# Nanobody designs against Sphingomonas TorD

The starting design is a 124-residue nanobody modelled against the cytoplasmic chaperone TorD from Sphingomonas, whose sequence here may represent a single domain.

Target: MPQPIPSSSHDALRRAVECVGSQAALARLLGIAQPSVWKWLSKGKPLPAEYVLTVEAETGIPKEQLRPDLYRLVTEDPVVIESKGTLR

Starting nanobody: QVQLVESGGGLVQAGDSLRLACAASGITISNYFIGWFRQAPGKEREYIARITRSGRFTYYADSVKGRYTISRDNAKNTAYLQMNSLKPEDTANYYCAALEAGSPGSYRPYPAYWGQGTQVTVSS

Predicted complex (target, then binder):
């Protein structure tokens, strides 16, 4: 049985690199220097917030996986308070 | 029903060019990477080309780099493989696939849907 991925946001960044092909390719997509991408990967960091939508558009990895701290999955009927929730 | 249908295969001479198409239905290919694979009789399926959702990044196996060009037309829900300077060793059944982002632990894009294949035969 494979071990769980240590961090879902870091896992999503590694998947983004594989999707575009290389750290250099990701840097080109984002308009930044490759050492920045390397630093994120080596330090276990998530993708910085300003690049999330660009990476989602190119790779299909959901923004909720790339930065779960900034984006949450929502249903069409948001659950904000149990006593006030409405299903449609 | 999801279908990927390859077309454009046939018999050609060494040095010729051929263009394959991969027409999709049941999915919107702008949501997927597209990959091309080939399989000669009795051999393992070989991954030969991939293109990202927007078409901005492409990747090729060394065996075809410089001779093949992958492209996509998301408005027509179709991807293409232009094959130039064909050699007898390019003879194979060619498959397109719609790829998703990698899974945990693997990180590589993986085929979610496969086409049925189109035969390319290159005579010497």
């Amino acid at each position: 049985m494979p071990q769980p991925i240590p961090s879902s946001s870091h896992d999503a960044l590694r998947r983004a690199v594989e999707c575009v092909g290389s750290q250099a390719a990701l840097a080109r997509l984002l308009g930044i220097a490759q050492p920045s991408v390397w630093k994120w990967l080596s330090k276990g960091k998530p993708l910085p917030a300003e690049y999330v939508l660009t990476v989602e558009a190119e790779t299909g990895i959901p923004k909720e996986q790339l930065r779960p701290d900034l984006y949450r999955l929502v249903t069409e009927d948001p659950v904000v308070i149990e006593s006030k929730g409405t299903l449609r | 029903q999801v279908q990927l249908v390859e077309s454009g295969g046939g018999l050609v001479q060494a040095g010729d060019s051929l263009r394959l198409a991969c027409a999709a239905s049941g999915i919107t290919i702008s949501n997927y990477f597209i990959g091309w694979f080939r399989q000669a009789p009795g051999k393992e399926r070989e991954y030969i080309a991939r293109i990202t959702r927007s078409g901005r990044f492409t990747y090729y196996a060394d065996s075809v780099k410089g001779r093949y060009t992958i492209s996509r037309d998301n408005a027509k829900n179709t991807a293409y493989l232009q094959m130039n300077s064909l050699k007898p060793e390019d003879t194979a059944n060619y498959y397109c696939a719609a790829l998703e982002a990698g899974s945990p632990g693997s990180y590589r894009p993986y085929p979610a849907y496969w086409g049925q294949g189109t035969q390319v035969t290159v005579s010497s």

Numbering runs sequentially along each chain, without an antibody scheme. All structures and binding effects are computed, and none has been tested experimentally.

The nanobody sits on a largely helical surface. In CDR1, Phe33 rests on target Cys19 and Thr59. In CDR2, Thr52 and Ser54 hydrogen-bond to target Glu58, while Phe57 covers target Val20, Ala25, Arg28 and Leu29. CDR3 reaches the target helix bearing Arg15 and Glu18. Each design is compared with the baseline, the best design so far.

## R53P/S54N/G102S/Y107P

This design is predicted to diminish binding. In the baseline, binder Arg53 lies along target Glu58 to Gly60, and binder Tyr107 spreads over target Asp11, Arg14, Arg15 and Glu18. Prolines offer less surface and may distort both loops, though the variant has no reliable pose to confirm this.

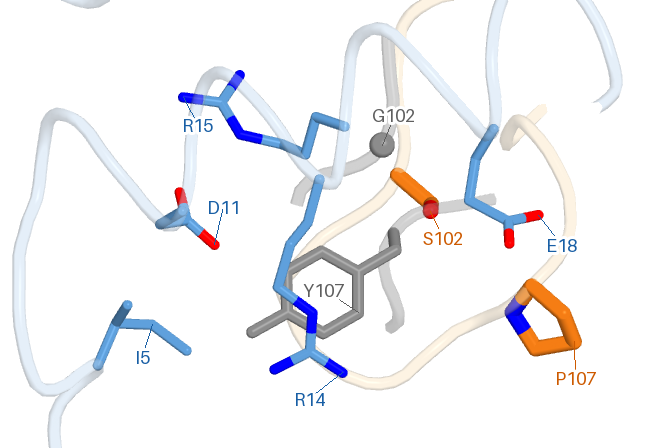
Y107P and G102S, overlaid on the baseline pose near target Arg14, Arg15 and Glu18, with old side chains gray, new ones orange and target residues blue. Each close-up shows one of several predicted models, with close polar atoms joined by dashes; the description keeps to bonds found in a majority of the models.

## R53G/R56E/A101P/P104G

The calculation disfavors these edits. Glycine removes the side chain at binder position 53, and glutamate cannot donate the hydrogen bond that binder Arg56 makes to the target Arg28 backbone. Either could matter, but the new complex is too uncertain to tell.

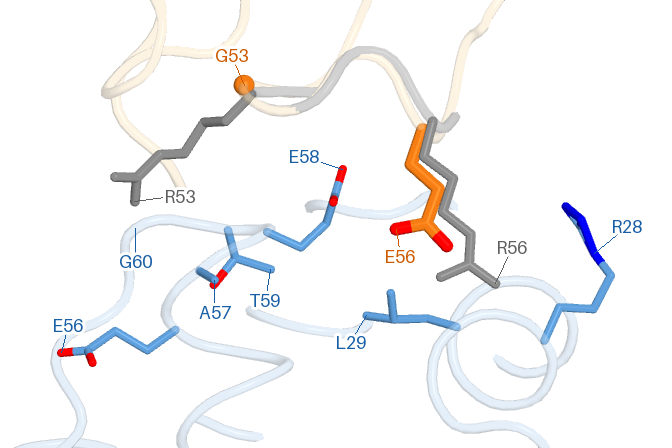
R53G and R56E on the baseline pose, near target Arg28, Leu29 and Glu58.

## T52Q/S54T/G105D/Y107I

Reduced affinity is expected. Both binder residues that hydrogen-bond to target Glu58 change shape, and binder Asp105 would bring negative charge near target Asp11. These explanations are tentative, since the variant cannot be placed with confidence.

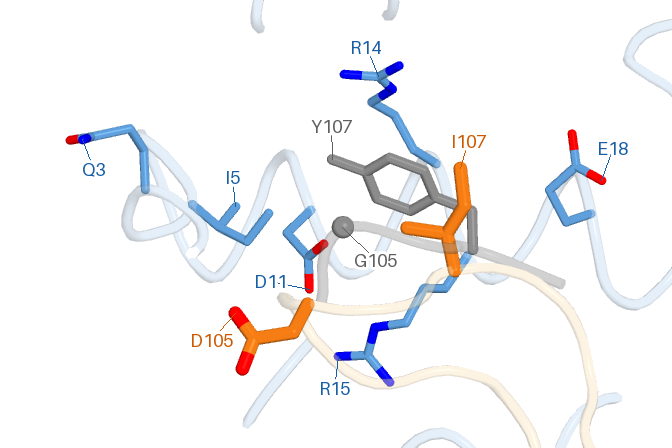
Y107I and G105D on the baseline pose, near target Asp11, Arg14 and Arg15.

## F33W/R53W/S54D/R56Y

The result is a predicted loss, again with an uncertain pose. Tryptophans may crowd the surface around target Cys19 and Thr59. At binder position 54, aspartate replaces a hydrogen-bond donor with a charge likely to repel target Glu58.

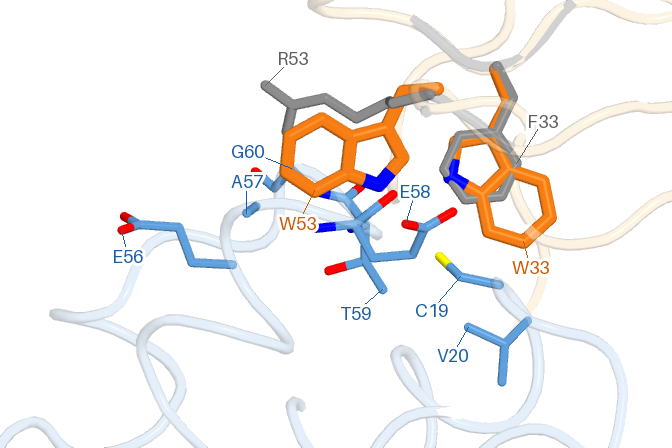
R53W and F33W on the baseline pose, near target Cys19, Glu58 and Thr59.

## R50H/Y107F

This pair is expected to reduce affinity. Binder Arg50 only grazes target Glu18, Cys19 and Gly21, while phenylalanine keeps the ring of binder Tyr107 but drops its hydroxyl. Losing the hydrogen bond to target Arg14 might contribute, though no dependable pose emerges.

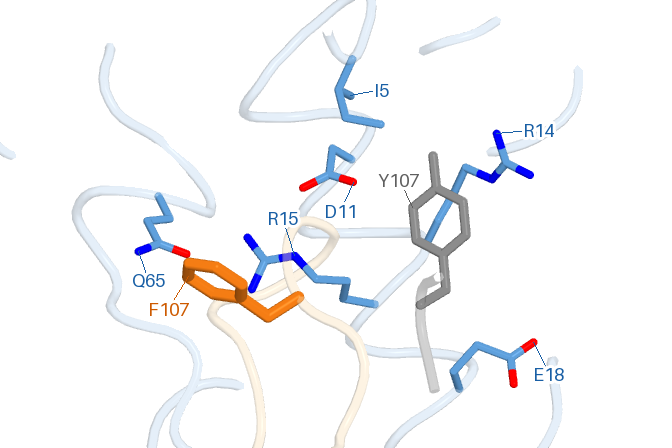
Y107F on the baseline pose, near target Arg14, Arg15 and Glu18.

## R50H/P104G

Binding is predicted to diminish. Both original residues are peripheral, with binder Pro104 just brushing target Asp11, so contacts do not explain the result. Glycine may loosen CDR3, but the modelled placement is unreliable.

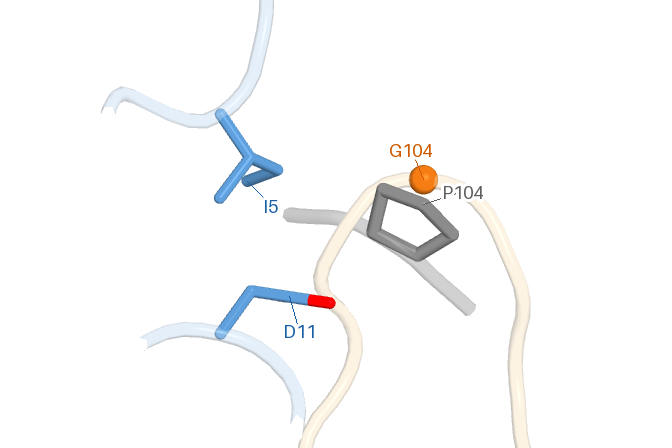
P104G on the baseline pose, near target Ile5 and Asp11.

## A101Y/P104N/G105T/R108N

These CDR3 edits are disfavored by the calculation and yield no clear pose. Binder Ala101 fits against target Ile61, where tyrosine may be too large. The other original residues make only glancing contact with target Asp11 or Glu18.

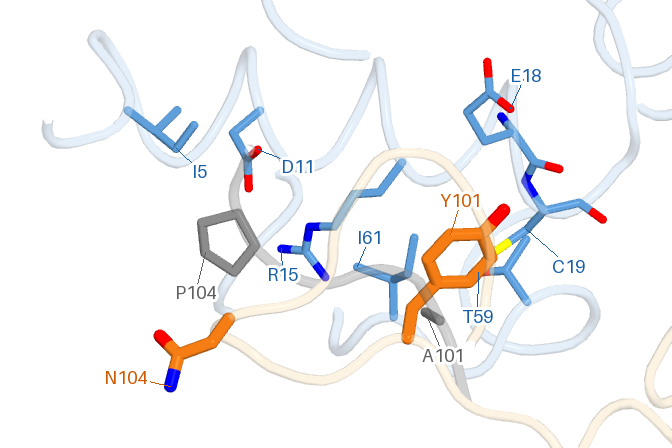
A101Y and P104N on the baseline pose, near target Asp11 and Ile61.

## T52L/F57L/G102A/Y107T

Here too there is a predicted loss. Binder Leu52 has no hydroxyl to offer target Glu58, and binder Leu57 provides less surface than phenylalanine for the patch around target Val20 and Leu29. With the pose unresolved, neither can be singled out.

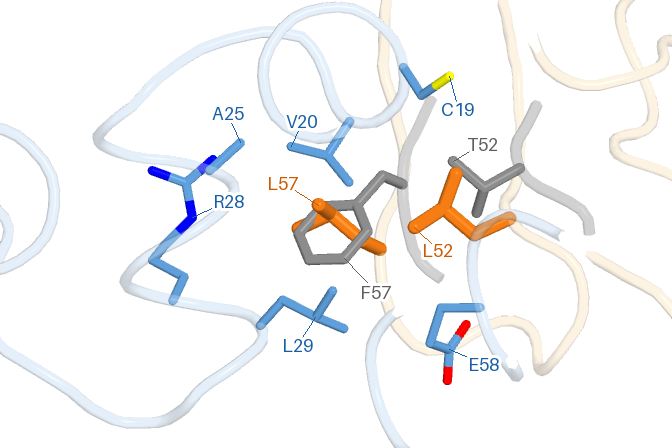
F57L and T52L near target Val20, Leu29 and Glu58.

## R50H/A101P

The combination is expected to reduce affinity. It shortens a marginal binder arginine and stiffens the loop beside target Ile61. The model does not settle on a placement, and the original contacts suggest no clear cause.

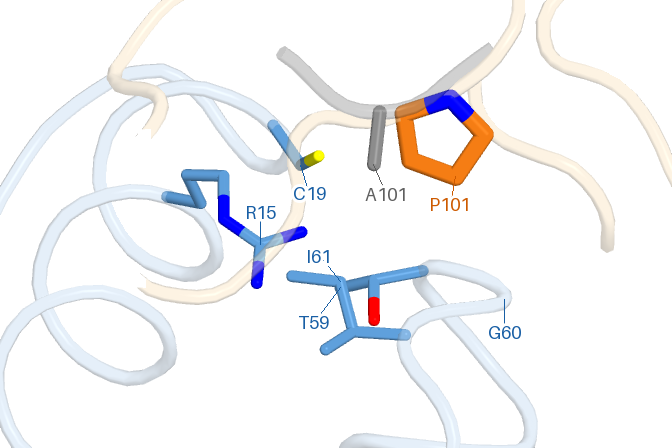
A101P on the baseline pose, near target Gly60 and Ile61.

## F33Q/R53P

The calculation disfavors this pair, so the starting design remains the baseline. Glutamine puts a polar group where binder Phe33 covers target Cys19 and Thr59, and proline constrains CDR2 beside target Glu58. Both are plausible liabilities, unconfirmed by a trustworthy pose.

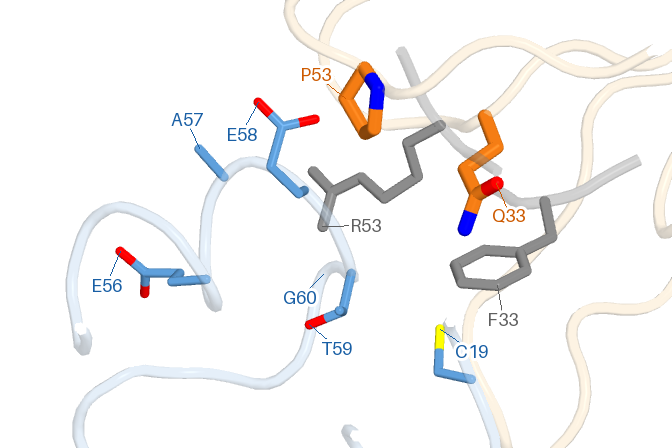
R53P and F33Q near target Cys19, Glu58 and Thr59.

## F33L/A101P

This design is predicted to boost binding greatly and becomes the baseline. Binder Leu33 keeps the contacts with target Cys19 and Thr59, while binder Pro101 touches target Gly60 as well as Ile61. Binder Arg53 gains a backbone-to-backbone hydrogen bond with target Glu58, and binder Arg56 leaves target Leu29.

A smaller nonpolar side chain may let the loops seat more closely. A101P also appeared in disfavored designs, so its value may depend on its partners, and neither edit is tested alone.

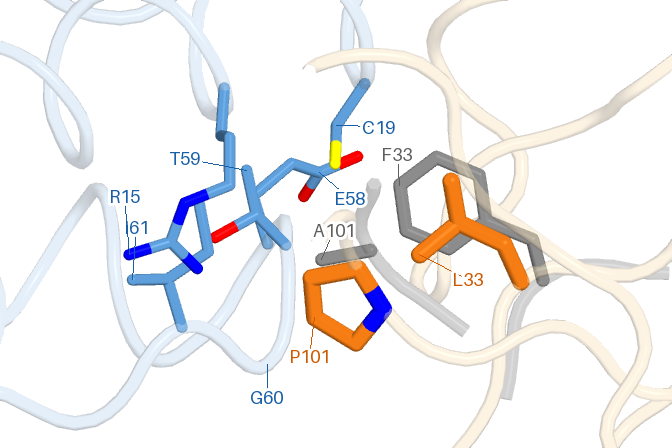
A101P and F33L near target Cys19, Thr59, Gly60 and Ile61.

## G105E/Y107F

Predicted binding is essentially unchanged, and the baseline stays. Binder Glu105 makes no lasting contact, whereas the glycine backbone hydrogen-bonded to target Asp11. Binder Phe107 still lies on target Asp11, Arg14 and Arg15, but gives up the Glu18 contact and the Arg14 hydrogen bond. The bond from binder Gly102 to target Arg15 also disappears, suggesting that these polar contacts are dispensable in this setting.

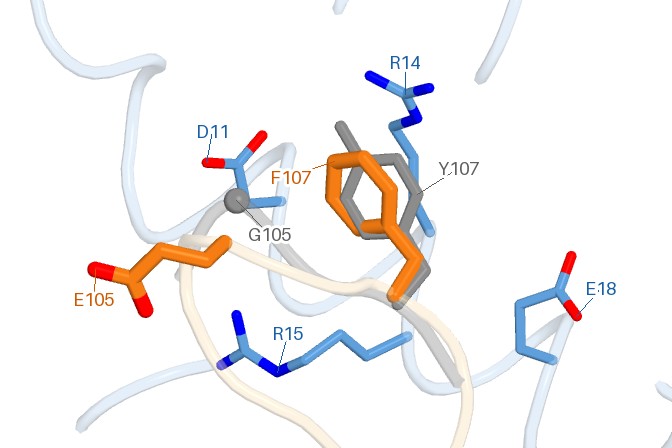
Y107F and G105E near target Asp11, Arg14 and Arg15.

## R50H/R56S/G105E/P109T

These edits are expected to enhance affinity, and all are carried forward. Binder His50 hydrogen-bonds to the backbone of target Cys19 and Val20, where arginine bonded to that of Glu18. Binder Ser56 trades the target Arg28 backbone for Glu58. Binder Thr109 has the backbone NH and hydroxyl that proline lacks, and hydrogen-bonds to target Glu18 through both backbone and side chain. Binder Glu105 again makes no steady contact.

Nearby, binder Tyr59 settles onto target Gly21 and Ala25, and binder Arg53 shifts a hydrogen bond from the target Glu56 backbone to that of Ala57. Binder Thr52 and Phe57 lose contact with target Val20 and Glu58, respectively. Better pairing with the target glutamates may explain the improvement. R50H appeared only in disfavored designs before this, so context probably matters.

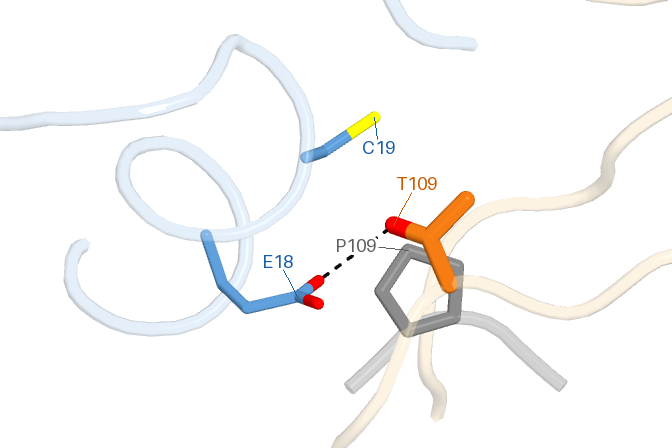
P109T beside target Glu18 and Cys19.

## S106N/Y107N

A further predicted gain makes this design the baseline. Binder position 106 has no stable target contact before or after. Binder Asn107 touches only target Arg15, giving up tyrosine's contacts with Arg14 and Glu18, while binder Arg108 forms a salt bridge with target Glu18. Removing the ring may make room for that charge pair, although Asn106 could also reshape the loop.

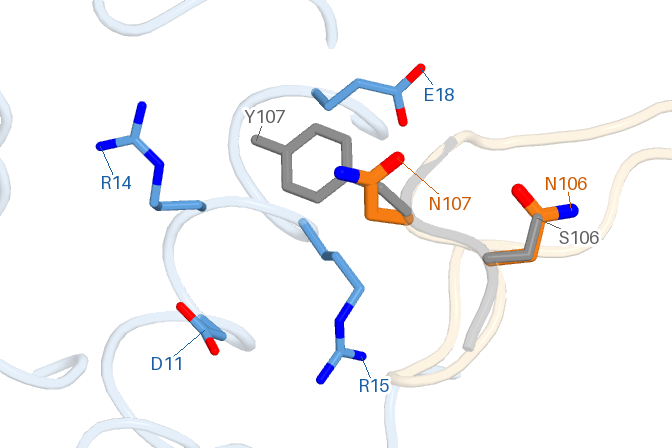
Y107N and S106N near target Arg14, Arg15 and Glu18.

## T52I/G102R

This pair is predicted to diminish binding sharply and is not kept. Isoleucine retains the branching of binder Thr52 but cannot hydrogen-bond to target Glu58. Arginine adds bulk and like charge where the binder Gly102 backbone bonds to target Arg15. No convincing pose remains to distinguish these possible causes.

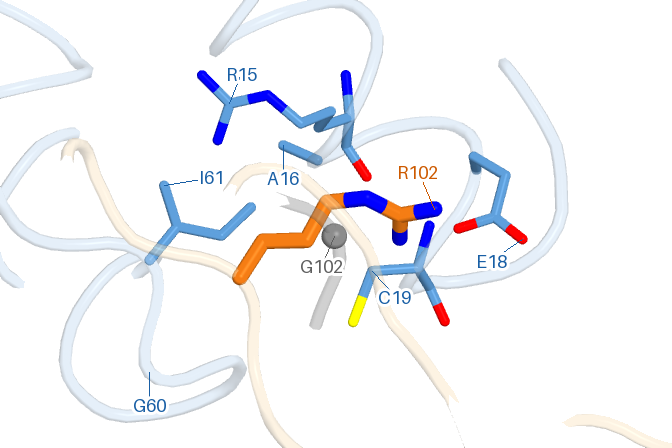
G102R on the baseline pose, near target Arg15, Cys19 and Ile61.

## G55V/G102W/S103E/N107D

A large predicted loss leaves the baseline in place. Binder Gly55 and Ser103 only skim target Glu58 and Arg15, respectively. The new acidic residues might complement target Arg15, but replacing the glycines with valine and tryptophan could strain or crowd the loops. The pose is too uncertain to check.

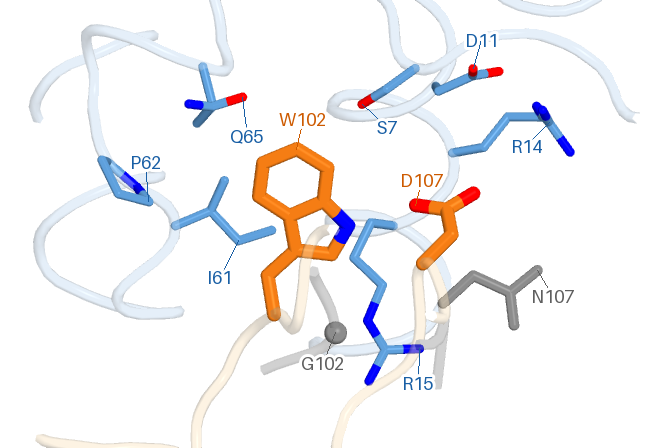
G102W and N107D near target Arg14, Arg15 and Ile61.

## The overall best design

The best design carries F33L/R50H/R56S/A101P/G105E/S106N/Y107N/P109T. Its interface is modelled with confidence, and its predicted binding is far stronger than that of the starting design.

Final nanobody: QVQLVESGGGLVQAGDSLRLACAASGITISNYLIGWFRQAPGKEREYIAHITRSGSFTYYADSVKGRYTISRDNAKNTAYLQMNSLKPEDTANYYCAALEPGSPENNRTYPAYWGQGTQVTVSS

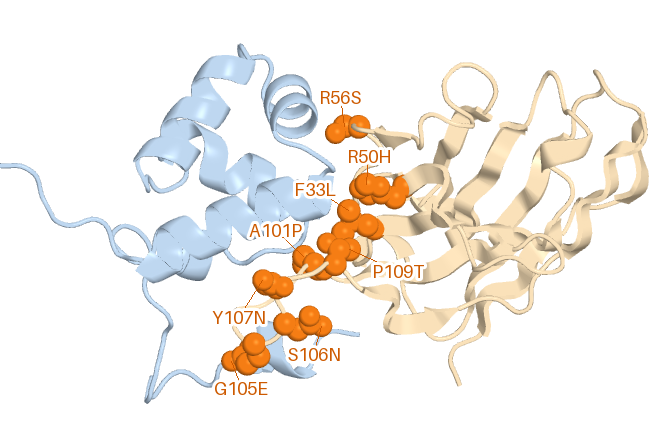
The final complex, with the target pale blue, the binder pale orange and side chains that differ from the start as orange spheres.

## What the predictions favor on this target

The predictions favor polar partners for two target glutamates. Glu58 takes hydrogen bonds from the small hydroxyl-bearing binder residues Thr52, Ser54 and Ser56, while Glu18 pairs with binder Arg108 and Thr109. Binder His50 and Arg53 anchor to the target backbone at Cys19/Val20 and Ala57/Glu58, respectively.

Compact nonpolar residues appear to suit the neighboring surface, with binder Leu33 on target Cys19 and Thr59, and binder Pro101 on target Gly60 and Ile61. The aromatic binder residues Phe57 and Tyr59 cover the patch around target Ala25. Target Arg15 meets the binder Gly102 backbone, Pro104 and Asn107, and position 107 does not need a ring.

Every design that replaces binder Thr52, Arg53, Ser54, Phe57 or Gly102 is disfavored. The calculations also argue against large rings at binder positions 33 and 101 beyond those present at the start, and against acidic residues facing target Glu58. Because edits always come in groups, these are preferences inferred from combinations, with no single residue's contribution established.